# Editing a minibinder against the DjlA N-terminal domain-containing protein

The starting design is a helical minibinder of 93 residues, with no reliably predicted position on its target, a co-chaperone DjlA N-terminal domain-containing protein from Alphaproteobacteria.

Target sequence: MIGEAANELTDAAGRAVGKYKRHKFRKKVEDSPLQAVDDPAAAAVIMMYAAAQDAGPVTAQVEEAIRREVATTMGIREPTEVMVFAKWVAGHVADANSVSMRYAKLWAQKLNLQERRDFHGMVQRVMEESGTYGESQTYLLARLAERLALTSEDRWPA

Starting binder sequence: SNENVLLLIVSALGELPLEDIPIVARKLFKYLGIDDDDAKDIIDELEETEDSEEVVAVFEEFEDVFEEAMEGHSPYGIMHFLFRQIAEAEDDN

In silico complex, binder last:
């Protein structure tokens, strides 16, 4: 009787600990697409997709513009893998501003000035290709420049 | 990091119907080169799951196996392969 009661309490405690561990890991999984990205290049491609999505549908033409930026401006030899990944992550974001806020520290810590200039220019060109370019897009680019610590002299030359 | 990649794998697999997860995971394990004995153990547990929370728990239980297996692979290559397998599973339905 006493041994049976002790076994029941031990079993209940084990079940409680297991349930707690699964809850914490599950919460990390539910947040993981954005939180798991720690590569500034992948974050930049996510930003390009998010900016394009804010402006309208991501058409084949827009995706080709993103591919050009990844392949040429970023110098990534095999763009397809990072683009497929970034598009998937961008499908889980609310808007491009939230992506910019999420990764601002990562970019500021890992990118030098020229890389930040190049990145800002990439986002601008992708948004221009997307077709719907209004005051919200202008604001987004200004906020991105601030988050990248770019001055007006650091942006695109005339 | 490998822990971040594992979270991404589990997130992507969680978009599948529960019955499809072991099918796609088996292909992923072959791609990663996971030992056949470990792969069998993981698949056996995945086939016994009844919800997404249990699936997450299986991947957490075997975290060390995945972290070791992923060391030789590009994170983006892993995710690209996984997305192709997910797309193939959806087309077969």
């Amino acid at each position: 009787m006493i041994g049976e009661a002790a076994n029941e309490l031990t079993d209940a405690a084990g079940r409680a600990v297991g349930k707690y561990k699964r809850h914490k890991f599950r919460k990390k999984v539910e947040d993981s697409p954005l939180q798991a990205v720690d590569d500034p290049a992948a974050a930049a491609v996510i930003m390009m997709y998010a900016a394009a999505q804010d402006a309208g549908p991501v058409t084949a033409q827009v995706e080709e513009a993103i591919r050009r930026e990844v392949a040429t401006t970023m110098g990534i030899r095999e763009p397809t893998e990072v683009m497929v990944f970034a598009k998937w992550v961008a499908g889980h974001v609310a808007d491009a501003n939230s992506v910019s806020m999420r990764y601002a520290k990562l970019w500021a810590q890992k990118l030098n000035l020229q890389e930040r200039r190049d990145f800002h220019g990439m986002v601008q060109r992708v948004m221009e290709e997307s077709g719907t370019y209004g005051e919200s897009q202008t604001y987004l680019l200004a906020r991105l420049a601030e988050r990248l610590a770019l001055t007006s002299e650091d942006r695109w030359p005339a | 990091s490998n822990e971040n990649v594992l979270l991404l794998i589990v997130s992507a697999l969680g978009e599948l119907p529960l019955e499809d997860i072991p099918i796609v995971a088996r292909k992923l394990f072959k791609y990663l080169g996971i030992d056949d004995d470990d792969a069998k153990d993981i698949i056996d547990e995945l086939e016994e799951t009844e919800d997404s929370e249990e699936v997450v728990a299986v991947f957490e239980e075997f975290e060390d196996v995945f972290e070791e297996a992923m060391e030789g692979h590009s994170p983006y290559g892993i995710m690209h392969f996984l997305f192709r397998q997910i797309a193939e599973a959806e087309d077969d339905n």

All structures here are computer predictions, and all outcomes come from scoring their interfaces rather than from experiment. Each trial makes two edits to the parent sequence, the best binder so far.

## Trial 1

What happens with histidine in place of Ser1, at the binder's tip, and phenylalanine in place of Tyr76, in helix 5? Neither original residue has dependable contacts.

The variant scores about level with the parent sequence, which stays. Its placement remains uncertain, so the trial says little about the tyrosine's hydroxyl group.

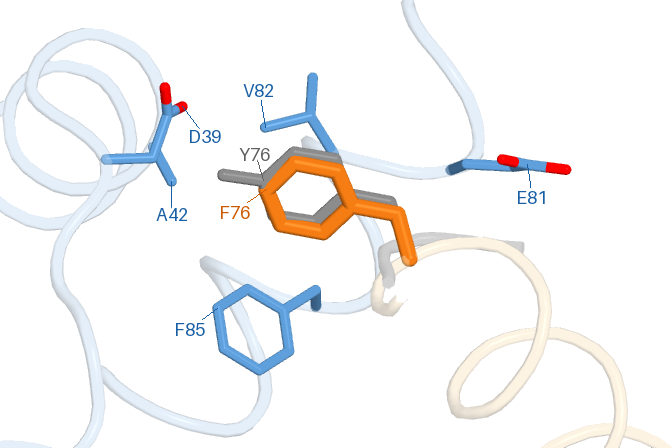
Phenylalanine (orange) in place of Tyr76 (gray), with target Asp39, Glu81 and Phe85 in blue. In every panel, a dashed line is a polar contact in that particular model; only those that persist from model to model count as bonds in the text.

## Trial 2

How does helix 1 take arginine in place of Asn4 and tyrosine in place of Val10, two residues without established target partners?

This pair scores below the parent sequence and is dropped. Both side chains grow, but with the binder still unplaced, contacts cannot explain the decline.

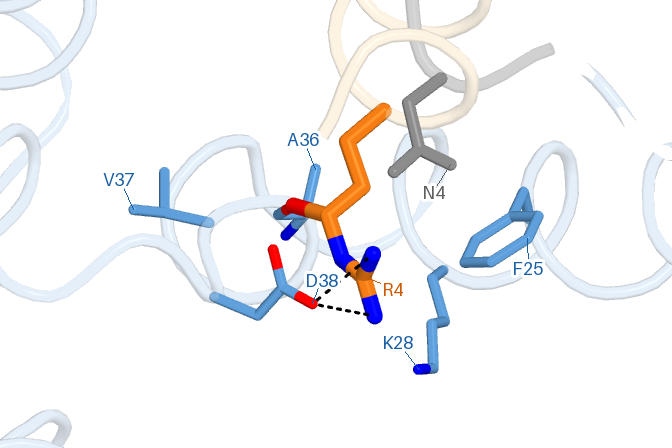
Arginine in place of Asn4, with the old binder laid onto the new pose beside target Lys28, Ala36 and Asp38.

## Trial 3

With the parent's contacts still unknown, what comes of alanine in place of Asn4 and, in helix 4, isoleucine in place of Val56?

The design scores below the parent sequence, which is kept. No trustworthy arrangement emerges to show why.

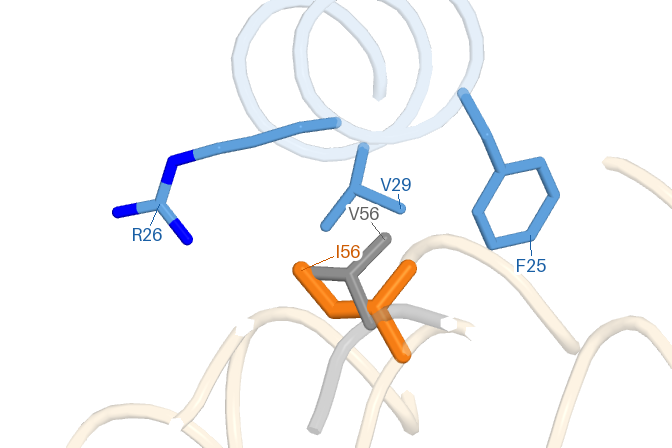
Isoleucine in place of Val56, with target Phe25, Arg26 and Val29.

## Trial 4

What follows from phenylalanine in place of Leu8 and tyrosine in place of Ser11? Both positions lie in helix 1, with no assignable contacts.

The result scores far above the parent sequence, and both edits are carried forward. The binder now takes a well-defined position. Its Phe8 packs against target Pro33, Ala36, Val37, Phe85 and Trp88. Its Tyr11 rests on target Val29, Asp31, Ser32, Pro33 and Trp88, and hydrogen-bonds to the target backbone at Lys28, Asp31 and Ser32. The rings, about one helical turn apart, probably cover a largely nonpolar patch together, though their contributions cannot be separated.

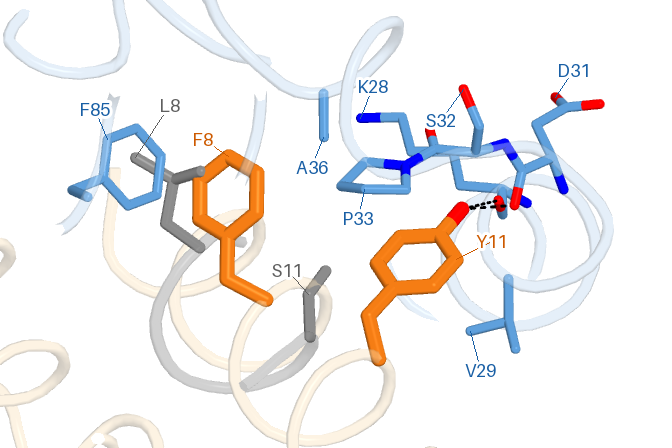
Phenylalanine in place of Leu8 and tyrosine in place of Ser11, with target Val29, Pro33, Ala36 and Phe85.

## Trial 5

How does the binder fare with leucine in place of Phe8 and isoleucine in place of His80? Phe8 sits on the nonpolar patch, while His80, in helix 5, meets target Glu81 and Val84.

It scores far below the parent sequence, so neither edit is kept. Leu8 retains every partner except target Val37, and Ile80 touches the same residues as the histidine. Binder Met79 gains contact with target Trp88, but binder Gly77 loses its backbone hydrogen bond to target Glu81. Thinner packing and the missing bond may both contribute.

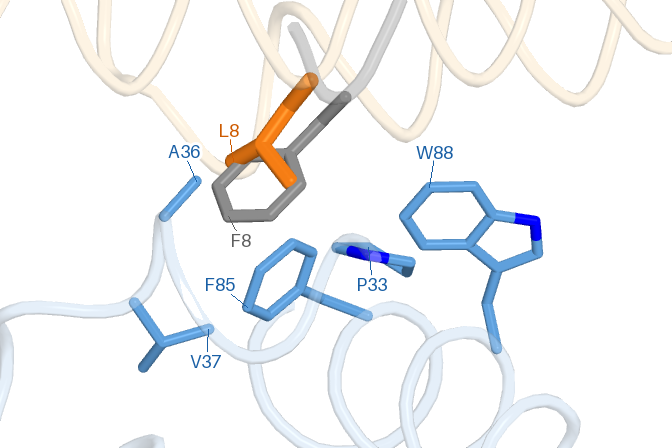
Leucine in place of Phe8, with target Pro33, Val37, Phe85 and Trp88.

## Trial 6

What is the effect of valine in place of Ala12 and histidine in place of Tyr76? Ala12, in helix 1, lies against target Trp88. Tyr76 hydrogen-bonds to target Asp39 and nestles among target Ala42, Glu81, Val82 and Phe85.

Scoring far below the parent sequence, the variant is set aside. It no longer docks reliably. Branched valine may crowd the tryptophan, or the shorter histidine may fail to reach the aspartate.

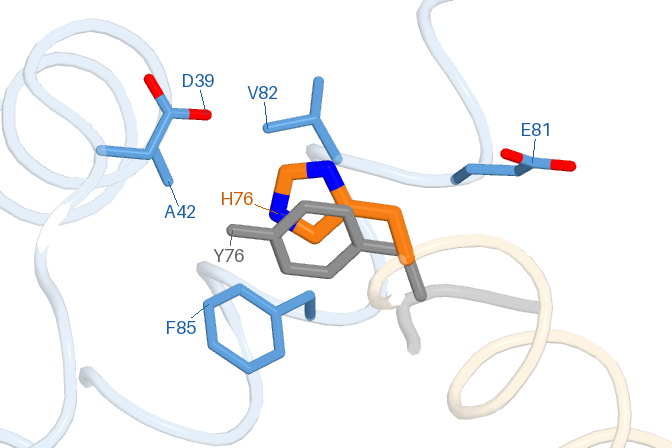
Histidine in place of Tyr76, with target Asp39, Ala42, Val82 and Phe85.

## Trial 7

What about leucine in place of Glu15 and threonine in place of Phe83? From helix 1, Glu15 hydrogen-bonds to target Trp88 and His92. From helix 5, Phe83 leans on target Val84 and Trp88.

Together they score far below the parent sequence and are discarded. The binder's position becomes uncertain. Leucine's side chain cannot hydrogen-bond and threonine offers little packing surface, so the binder plausibly loses two holds on target Trp88.

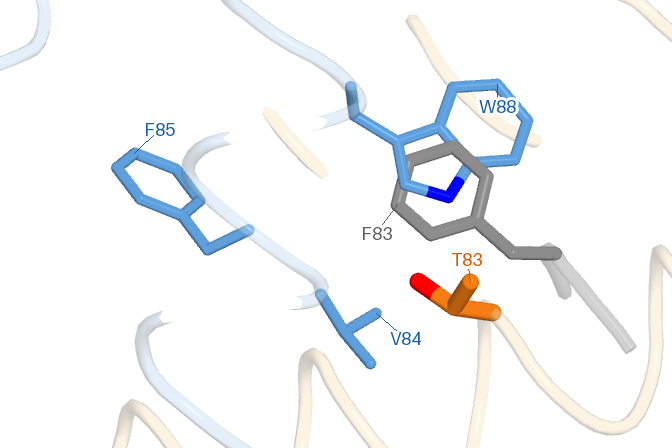
Threonine in place of Phe83, with target Val84, Phe85 and Trp88.

## Trial 8

How do arginine in place of Tyr11 and lysine in place of His80 compare with the originals? Tyr11 bonds to the target backbone and touches target Val29, Pro33 and Trp88, while His80 contacts target Glu81 and Val84.

The edited binder scores far below the parent sequence, which stands. No clear binding mode survives, perhaps because flexible, positively charged side chains are costly to bury against partly nonpolar surfaces.

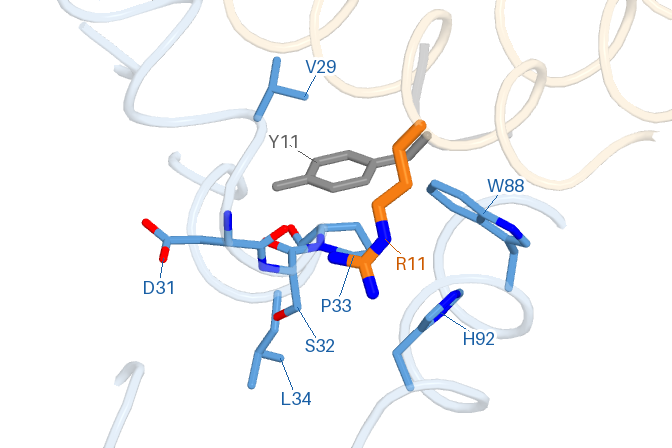
Arginine in place of Tyr11, with the variant laid onto the earlier pose near target Val29, Pro33 and Trp88.

## Trial 9

What results from alanine in place of Val10 and lysine in place of Phe59? Val10 touches target Val29, whereas Phe59, in helix 4, has no consistent target partner.

This variant scores far below the parent sequence and is dropped. The binder shifts, and neither new residue holds a target contact. Binder Leu6 and Glu60 lose target Phe25, and binder Val56 loses target Val29. Phe59 may support the binder's own fold, which a charge could disturb, although the smaller alanine could also be responsible.

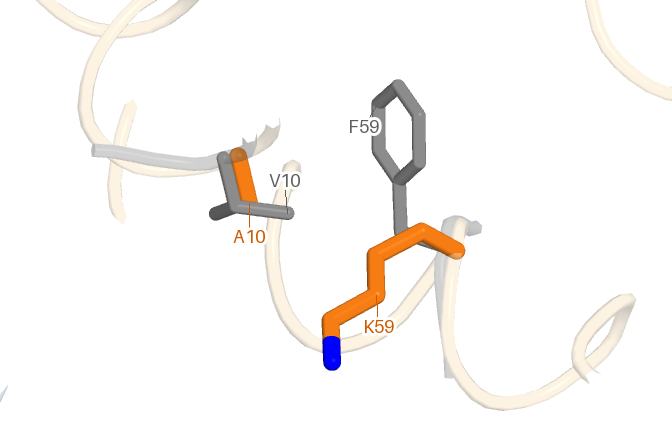
Alanine in place of Val10 and lysine in place of Phe59, with the old binder laid onto the new pose.

## Trial 10

How does helix 4 respond to alanine in place of Val56 and methionine in place of Glu63? Val56 meets target Val29, and Glu63 only grazes target Lys21 and Phe25.

The design scores roughly even with the parent sequence, which is retained. Ala56 still reaches target Val29, and Met63 settles against target Phe25. These positions may be tolerant, or a small loss may offset a small gain.

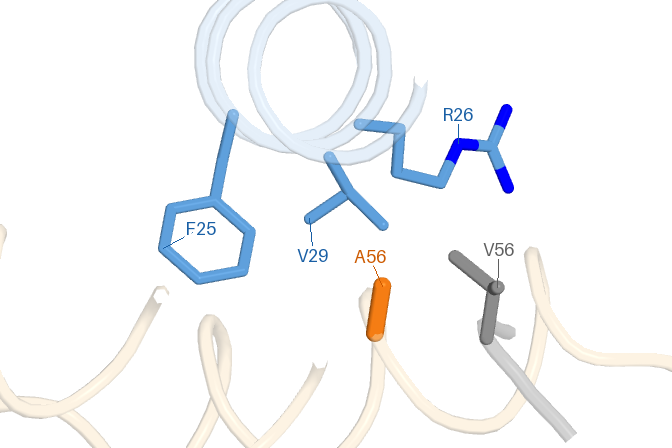
Alanine in place of Val56, with target Phe25, Arg26 and Val29.

## Trial 11

Where do isoleucine in place of Phe8 and glutamate in place of Tyr11 leave the design? Both original rings contact target Pro33 and Trp88, among other residues.

It scores far below the parent sequence, and the edits go no further. The binder cannot be placed with confidence. Isoleucine probably covers less of the patch, while glutamate would bring a negative charge close to nonpolar groups and target Asp31.

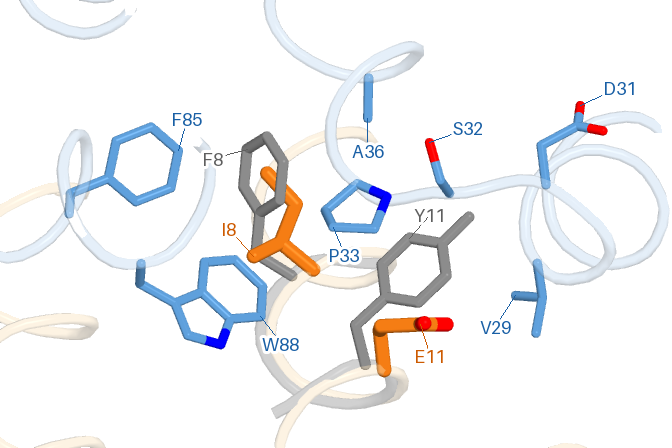
Glutamate in place of Tyr11 and isoleucine in place of Phe8, laid onto the earlier pose near target Asp31, Pro33 and Trp88.

## Trial 12

What changes with lysine in place of Phe81 and leucine in place of Phe83, both in helix 5? Phe81 makes no regular target contact, and Phe83 covers target Val84 and Trp88.

The pair scores below the parent sequence and is not adopted. Leu83 keeps both partners, Lys81 finds no steady one, and binder Met79 gains target Trp88. The contacts do not explain the drop, though a smaller packing surface or a disturbed binder core might.

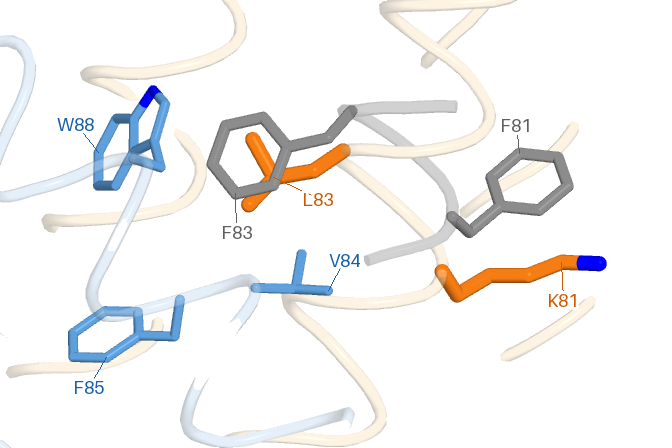
Leucine in place of Phe83 and lysine in place of Phe81, with target Val84, Phe85 and Trp88.

## Trial 13

What do tryptophan in place of Glu63 and serine in place of Phe83 bring? Glu63 brushes target Lys21 and Phe25, while Phe83 rests on target Val84 and Trp88.

The parent sequence stays, as this variant scores far below it. A dependable fit is no longer predicted. Small, polar serine likely leaves nonpolar target surface uncovered, though crowding by the bulky tryptophan cannot be excluded.

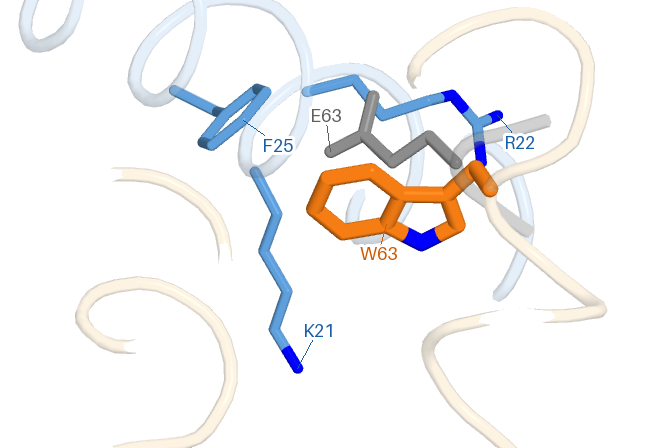
Tryptophan in place of Glu63, with target Lys21, Arg22 and Phe25.

## Trial 14

How does aspartate in place of Ser74 combine with leucine in place of Phe83? Ser74, in a binder loop, lightly touches target Glu81, and Phe83 adjoins target Val84 and Trp88.

The combination scores far below the parent sequence and is rejected. Its docking is unresolved. Because Leu83 keeps its contacts in trial 12, suspicion for the further loss falls on the aspartate, which may repel target Glu81.

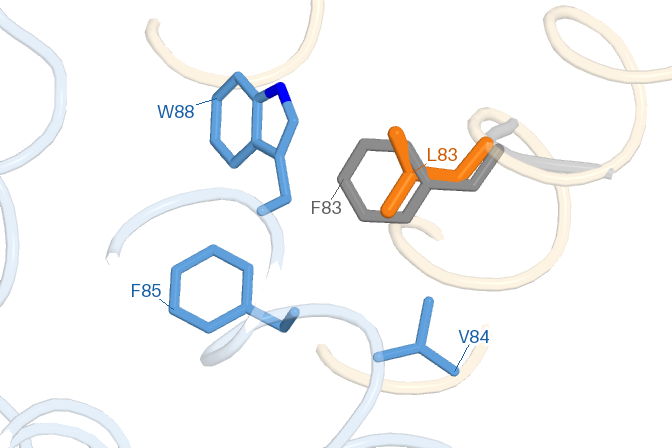
Leucine in place of Phe83, with the variant laid onto the earlier pose near target Val84, Phe85 and Trp88.

## Trial 15

What happens with valine in place of Leu7 and leucine in place of Tyr11? Leu7, in helix 1, contacts target Phe25, Lys28 and Val29. Tyr11 both packs against the target and hydrogen-bonds to its backbone.

The variant scores above the parent sequence, and both edits are kept. Val7 has the same partners as before. Leu11 gives up the hydrogen bonds but still lies against target Val29, Pro33 and Trp88. Nonpolar fit seems to matter more here than those bonds, although neither edit can be credited alone.

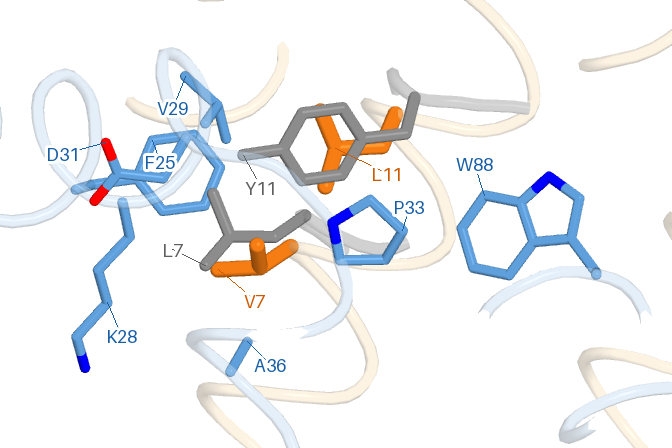
Leucine in place of Tyr11 and valine in place of Leu7, with target Phe25, Val29, Pro33 and Trp88.

## What this target wants from a binder

The best design comes from trial 15 and scores far above the start. It carries valine in place of Leu7, phenylalanine in place of Leu8 and leucine in place of Ser11.

Final binder sequence: SNENVLVFIVLALGELPLEDIPIVARKLFKYLGIDDDDAKDIIDELEETEDSEEVVAVFEEFEDVFEEAMEGHSPYGIMHFLFRQIAEAEDDN

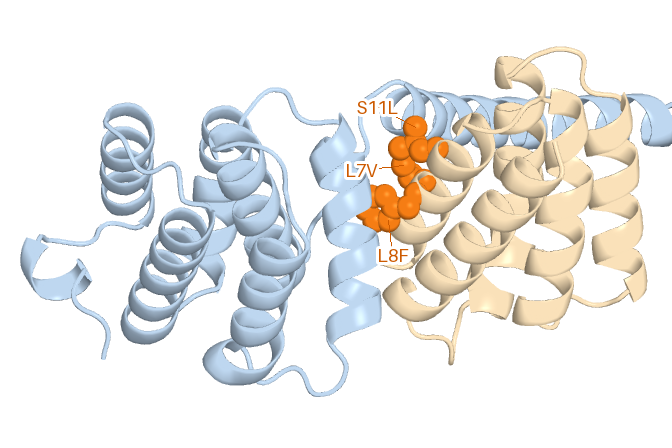
The whole final complex, with the target pale blue, the binder pale orange and side chains that differ from the start as orange spheres.

The predictions favor a nonpolar face on binder helix 1. An aromatic ring at position 8 and a sizeable uncharged residue at 11 cover the patch around target Pro33 and Trp88, with small Ala12 alongside. Aliphatic residues at 6, 7 and 10, joined by Val56, cover target Phe25 and Val29.

In helix 5, the favored designs keep Tyr76 bonded to target Asp39, His80 against target Glu81 and Val84, and Phe83 against target Val84 and Trp88. Polar links complete the modelled interface: binder Glu15 hydrogen-bonds to target Trp88 and His92, and the backbone of binder Gly77 to target Glu81. Binder Glu3 and Glu60, neither tested by an edit, form salt bridges with target Lys28 and Arg22, respectively.

Since all edits come in pairs, cautions about single positions are inferences. The predictions disfavor charge at binder position 11, smaller side chains at 8 or 83, an acid at 74 near target Glu81, and lysine in place of Phe59 or Phe81, whose rings may hold the binder itself in shape.